# Substitutions at an antibody interface with holo-[acyl-carrier-protein] synthase

The target was holo-[acyl-carrier-protein] synthase from *Halorhodospira halophila*: MIAGIGTDIVAVVRLERALERHGERFAQRILAPTELLNFREGGATAAFLARRFAAKEAASKALGTGFSDGVTLRDLEVVHDVRGQPSLRFHGAAAERAVALGVSEAALSLSDEREYAVAFVILVTG

The starting antibody Fv, numbered sequentially along each chain, was: VH: QVQLVQSGAEVKKPGASVKVSCKAFGYNFTSDPIHWVRQAPGQGLEWVGWINPKSGNTNYAQKFQGRVTMTRDTSISTAYMELSRLRSDDTAVYYCARYGYDDPEEAIWGQGTMVTVSS VL: DIQMTQSPSSVSASVGDRVTIACRASESVFDDFNWYQQRPGKAPQLLIYAVSNLRSGVPSRFSGSGSGTDFTLTINSLQPEDFATYYCQQDWLDTVTFGGGTKLEIK

A model of the two together, with the target as the first chain:
Amino acid sequence: MIAGIGTDIVAVVRLERALERHGERFAQRILAPTELLNFREGGATAAFLARRFAAKEAASKALGTGFSDGVTLRDLEVVHDVRGQPSLRFHGAAAERAVALGVSEAALSLSDEREYAVAFVILVTG
Amino acid sequence: QVQLVQSGAEVKKPGASVKVSCKAFGYNFTSDPIHWVRQAPGQGLEWVGWINPKSGNTNYAQKFQGRVTMTRDTSISTAYMELSRLRSDDTAVYYCARYGYDDPEEAIWGQGTMVTVSS
Amino acid sequence: DIQMTQSPSSVSASVGDRVTIACRASESVFDDFNWYQQRPGKAPQLLIYAVSNLRSGVPSRFSGSGSGTDFTLTINSLQPEDFATYYCQQDWLDTVTFGGGTKLEIK
């Protein structure tokens, strides 16, 4: 059963501008610690941030909270399984909301092009 | 002492251009973005844009796209804002401001430059 | 662009009163939200950054709260020097937006 669905599209140039204005401290505000390590190892690109930001926005929509009720960007961690497939791990208030919805699995799909990143999230119960 | 010192007041005709300078003292000029904010008489604050003094990269508010150009000269620690095709509603005080990159408490503002556009 | 809606546009209050000023963002600005104070004839000055952190030298009667889209500035026990205009400001992502301002007048 589907507990929630969310999608988001992000212009990469917005993340480029944010990095220019705020520096790596901006990435630290968005990325969970493991994601920040991956960001640095991958060349610290705006495209990486755009994909993560889109995923986290989509996840917040799927939870039905947006970034209210204590749900933060860092609490919506993008992780990969042994086959390299992306998924989501929830922390803090996001984890509490996922439990309240009865979520057993969070499916994530990411796609990007030079100018945009898009993310799609489905939350599954039971 | 950390401060931003702006050029003096300007009186311009409609259709002209104005270039305001903002000279930084007492810190590494390239360490933080410089923002430009204006305030028409009796009105609120309006963000114009920012420049990264290290790279020279800029971002402008949509309202000013095509009319504003922000530049800098790192050899004299000075930022510039040029606004073209002036209209009477561009009459305002123009501020430059440093927003602290690592420490928001380092935010400082210039004294403001009055630009008057009248026929 | 993110719009910042500030209310009220003006307030008149007595010394010792508690004053509350609200600001709403059209979309989440997370904690990249600041308050500025502008005294007549002066440049704006940062008052509160990241929602609730007082800048050094700001009296403890000032406080900020909120999250996401809804933010509040509170002044407890209003003093004569608090006569000023207050602006909220978002600093999220690639743009900056100020609220319309709240003029605080002391009776």

All structures and binding effects described here were predicted by computation, and none was measured experimentally.

## The light CDR3 and the neighbouring heavy loops

The first trial put leucine in place of light Asp91 and aspartate in place of light Leu93, both in CDR3, and the modelled interaction became far weaker. In the parent, meaning the best design so far, light Asp91 formed a salt bridge with target Arg21, and light Leu93 lay against target Arg14 and Phe26. The variant could not be placed reliably. A carboxylate probably suited the nonpolar surface of that phenylalanine poorly, although the effects of the two substitutions could not be separated.

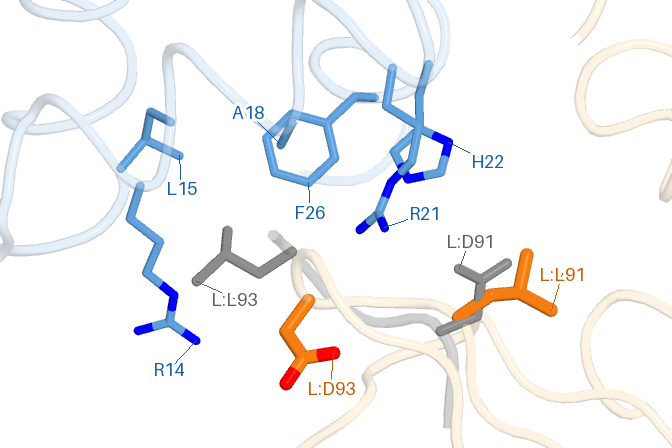
Leucine in place of light Asp91 and aspartate in place of light Leu93, with old side chains in gray, new ones in orange, and target residues including Arg14, Arg21 and Phe26 in blue. The close-ups each come from a single predicted structure, whose polar contacts are dashed; the text counts only contacts that most of the models share.

With serine in place of heavy Asn52 and alanine in place of heavy Ser55, both in CDR2, the design scored about level with the parent. Both original residues had hydrogen-bonded to target Glu20. The new serine kept such a bond, whereas alanine only grazed the glutamate, and heavy Asn57 also lost its bond to it. Part of this polar network thus appeared dispensable.

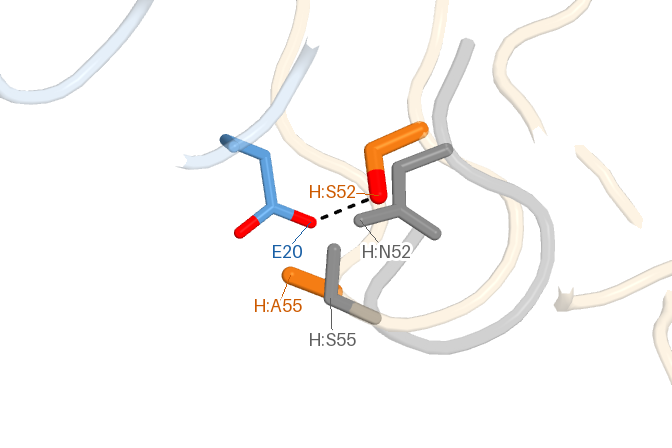
Serine in place of heavy Asn52 and alanine in place of heavy Ser55, beside target Glu20.

The next trial combined tyrosine in place of light Trp92 with aspartate in place of light Leu93, and scored far below the parent. The tryptophan had rested on a hydrophobic patch formed by target Phe26, Phe53 and Leu73. No dependable binding geometry emerged for the variant. Aspartate at light position 93 was common to both large losses, which cast suspicion on it, but the smaller ring at 92 may also have contributed.

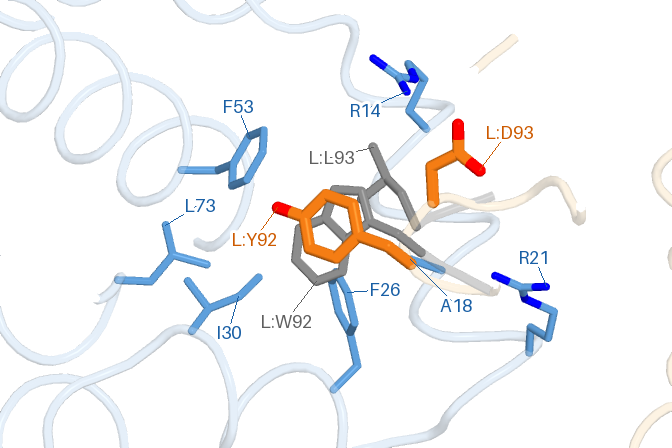
Tyrosine in place of light Trp92 and aspartate in place of light Leu93, superimposed on the parent's pose near target Phe26, Phe53 and Leu73.

Arginine in place of heavy Asp102, in CDR3, left predicted binding essentially unchanged. The aspartate had only brushed target Arg25, and the arginine found no lasting partner, so the charge reversal was probably too peripheral to matter. Light Leu93 lost a backbone hydrogen bond to target His22 at no evident cost. The starting design remained the parent.

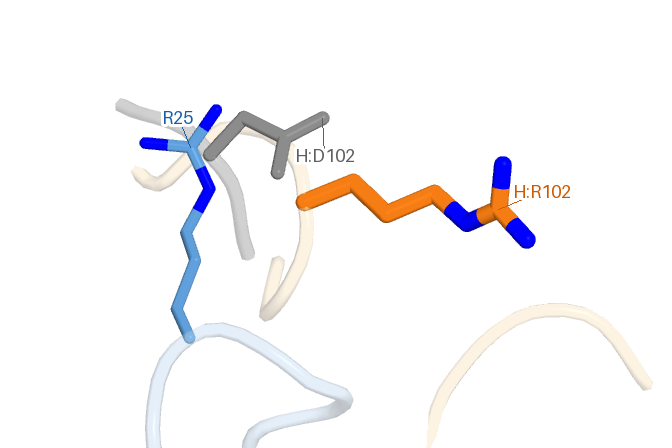
Arginine in place of heavy Asp102, shown with target Arg25.

## Light position 93 and heavy position 57

Methionine in place of light Leu93 strengthened the modelled interaction and was carried forward. Like leucine, it contacted target Arg14 and Phe26, but it also reached Ala18 and Phe53. Its backbone kept the hydrogen bond to target His22 and lost that to Arg21, against which heavy His35 now settled. The longer, unbranched side chain presumably fitted further into the hydrophobic patch.

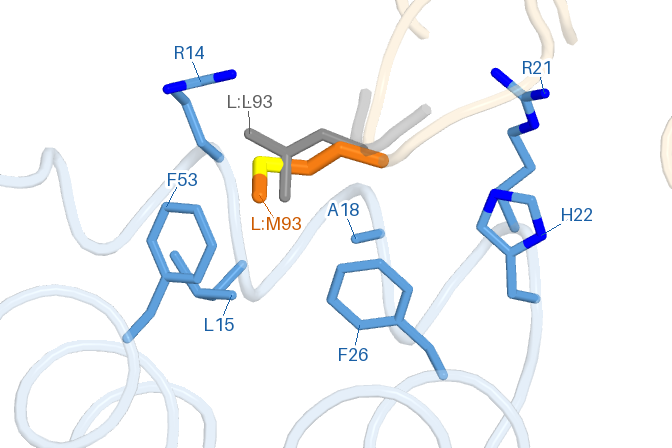
Methionine in place of light Leu93, among target Arg14, Ala18, Phe26 and Phe53.

Valine in place of heavy Asn57, in CDR2, scored above the methionine design and gave the next parent. Asparagine had hydrogen-bonded to target Glu20, whereas valine lay against both Glu20 and Arg17, plausibly using the aliphatic stems of these charged residues. New backbone hydrogen bonds joined heavy Thr58 to target Arg17 and light Trp92 to target His22, and light Glu27 gained a salt bridge with target Arg14. The benefit may therefore have been partly indirect.

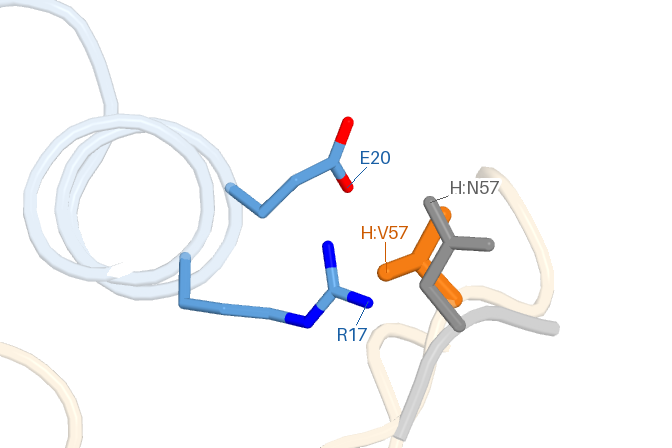
Valine in place of heavy Asn57, next to target Arg17 and Glu20.

Restoring leucine in place of light Met93 made the design less likely to bind, by the model. In this parent, methionine touched target Arg14, Leu15, Phe26 and Phe53, of which leucine retained only the phenylalanines. The salt bridge from light Glu27, the backbone bond from light Trp92 and the contact of heavy Tyr101 with target Arg25 also disappeared. The reversal supported the preference for methionine in a second background.

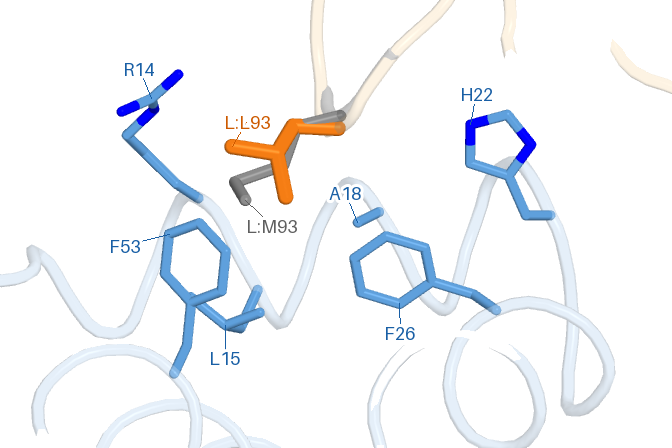
Leucine in place of light Met93, with target Arg14, Leu15, Phe26 and Phe53.

Phenylalanine in place of heavy Tyr99, in CDR3, was then paired with leucine in place of light Met93, and the variant scored below the parent. The tyrosine had made marginal contact with target Arg21, and phenylalanine made none that persisted. Leucine again fell short of target Arg14 and Leu15, while backbone hydrogen bonds shifted along light CDR3. Since leucine alone had been unfavorable, the loss could not be assigned to the missing hydroxyl.

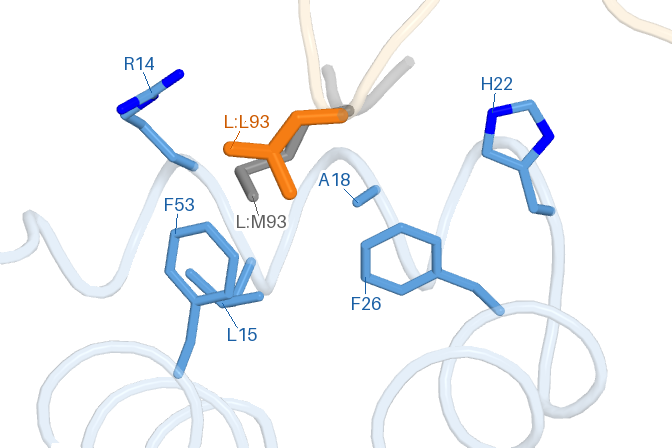
Leucine in place of light Met93 in the paired variant, near target Arg14, Leu15, His22 and Phe26.

## The surface around target Glu20 and His22

Serine in place of heavy Asn52, now tested alone, made no appreciable difference to predicted binding. Asparagine had hydrogen-bonded to both the side chain and backbone of target Glu20, and serine kept the side-chain bond. At target Arg17, a new hydrogen bond from heavy Asn59 replaced the contacts of heavy Val57 and Thr58, suggesting that the loop had comparable ways to meet this helix.

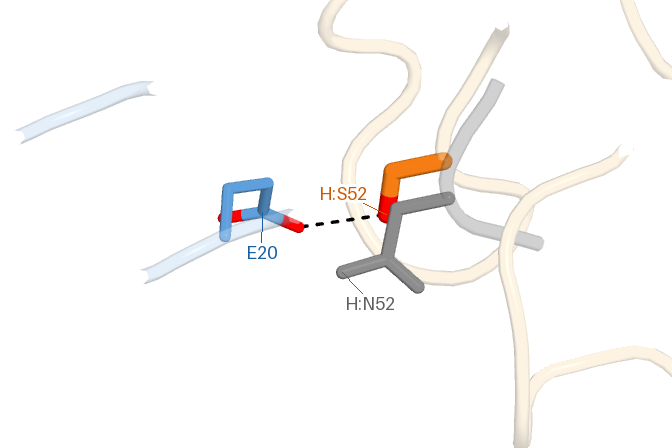
Serine in place of heavy Asn52, beside target Glu20.

A variant with glutamine in place of heavy Tyr101, in CDR3, scored about the same as the parent. The tyrosine had spanned target His22, Arg25 and Arg29, hydrogen-bonding to the last. Glutamine engaged only His22, lying against it and bonding to its backbone. The contacts did not explain why this smaller footprint cost so little.

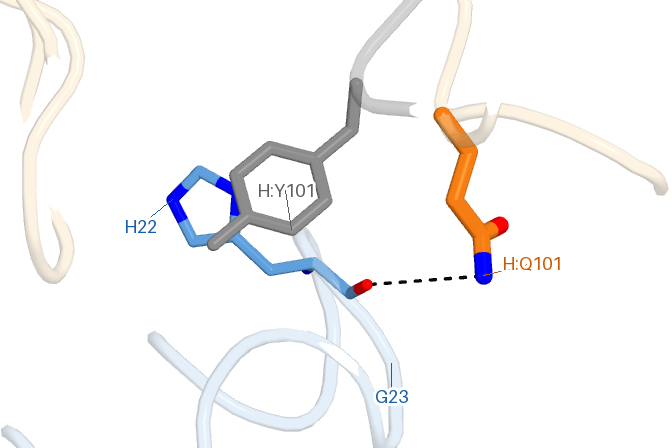
Glutamine in place of heavy Tyr101 near target His22 and Gly23, with the old binder superimposed on the new pose.

Tyrosine in place of heavy Asn52, together with glycine in place of light Met93, made the modelled interaction far weaker. The variant had no trustworthy placement from which to read contacts. Glycine removed the side chain that had reached target Leu15, Phe26 and Phe53 and may have loosened the loop, while tyrosine may have crowded target Glu20. Either or both could have caused the loss.

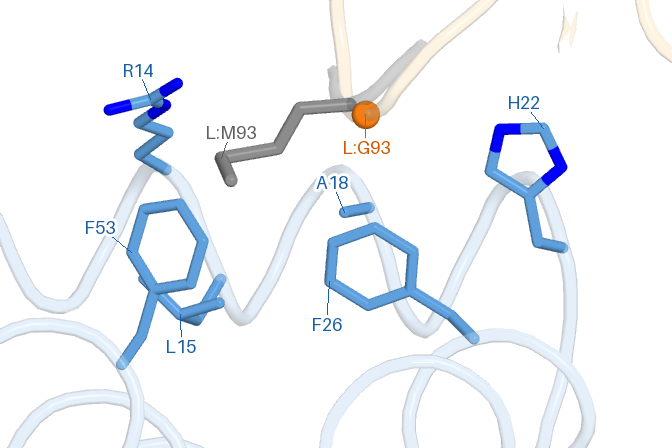
Glycine in place of light Met93, with target Arg14, Leu15, Phe26 and Phe53.

With threonine in place of heavy Ser55, the design was about as likely to bind as the parent, by the model. Threonine preserved the hydrogen bond to target Glu20, as expected of another hydroxyl side chain, and added some packing against it. Heavy Tyr101 gained a backbone bond to target Arg25. These additions brought no clear benefit, and the parent still carried only light Met93 and heavy Val57 as changes.

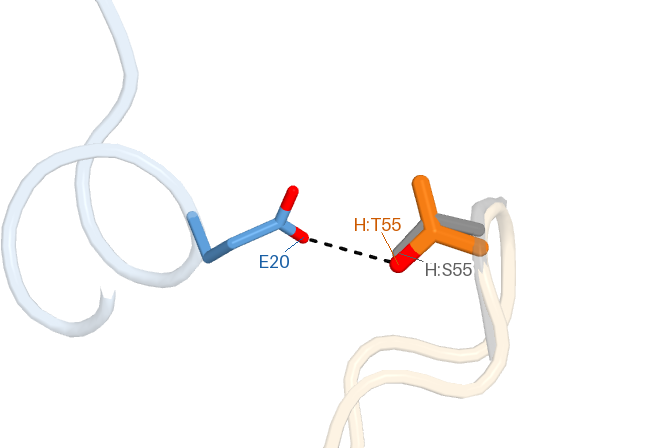
Threonine in place of heavy Ser55, next to target Glu20.

## The light chain near target Phe67 and Leu73

Valine in place of light Phe30, in CDR1, weakened the modelled interaction. Phenylalanine had lain against target Phe67, in a loop, and Leu73, in a helix. Valine lost the former and only skimmed target Leu73 and Arg29, while heavy CDR2 rearranged its contacts with target Arg17. The short, branched side chain probably could not span the gap.

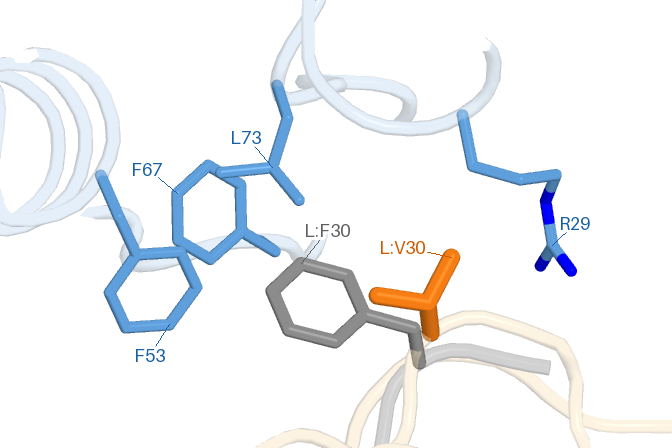
Valine in place of light Phe30, with target Arg29, Phe53, Phe67 and Leu73.

Glutamine in place of light Phe30, combined with leucine in place of light Asp91, scored above the parent, and both were retained. Glutamine maintained contact with target Phe67 and Leu73, suggesting that reach mattered more than aromaticity. Leucine exchanged the salt bridge with target Arg21 for a backbone hydrogen bond. Light Trp92 gained contact with target Arg29 but lost its bond to His22, and heavy Val57 and Thr58 released target Arg17. Neither substitution was tested alone, so neither could take the credit. The tolerance of light Leu91 did, however, point further to light Asp93 as the liability in the first trial.

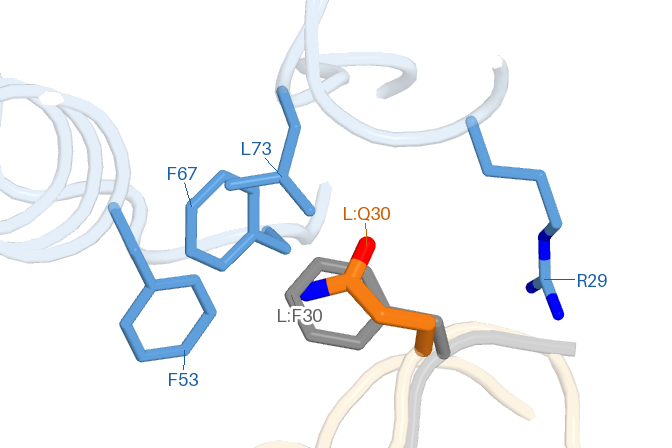
Glutamine in place of light Phe30, with target Arg29, Phe53, Phe67 and Leu73.

## The interface as a whole

The best design carried heavy Val57 with light Gln30, Leu91 and Met93. Its modelled interaction was far stronger than that of the starting design, and its interface was predicted with confidence.

Its sequence was: VH: QVQLVQSGAEVKKPGASVKVSCKAFGYNFTSDPIHWVRQAPGQGLEWVGWINPKSGVTNYAQKFQGRVTMTRDTSISTAYMELSRLRSDDTAVYYCARYGYDDPEEAIWGQGTMVTVSS VL: DIQMTQSPSSVSASVGDRVTIACRASESVQDDFNWYQQRPGKAPQLLIYAVSNLRSGVPSRFSGSGSGTDFTLTINSLQPEDFATYYCQQLWMDTVTFGGGTKLEIK

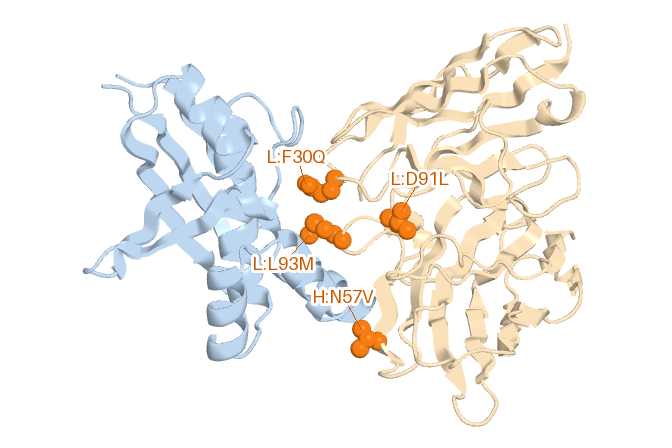
The whole final complex, with the target in pale blue, the binder in pale orange, and side chains that differ from the start as orange spheres.

The predictions favored a binder that covered the target's hydrophobic patch with light CDR3. Light position 93 did best with a long, flexible, nonpolar side chain reaching target Leu15, Phe26 and Phe53, alongside light Trp92 on target Phe26 and Leu73. Light position 30 appeared to need enough length to meet target Phe67 and Leu73, and light position 91 did not require a charge when paired with Gln30. Around this core, light Glu27 and Asp94 formed salt bridges with target Arg14, as did light Asp32 with target Arg29, although these positions were never varied.

On the heavy chain, the predictions favored valine over asparagine at 57, accepted small polar residues at 52 and 55 facing target Glu20, and were indifferent to the changes tried at 101 and 102. They argued against shortening light position 30 to valine or returning light position 93 to leucine, and most strongly against the combinations that placed aspartate or glycine at light position 93.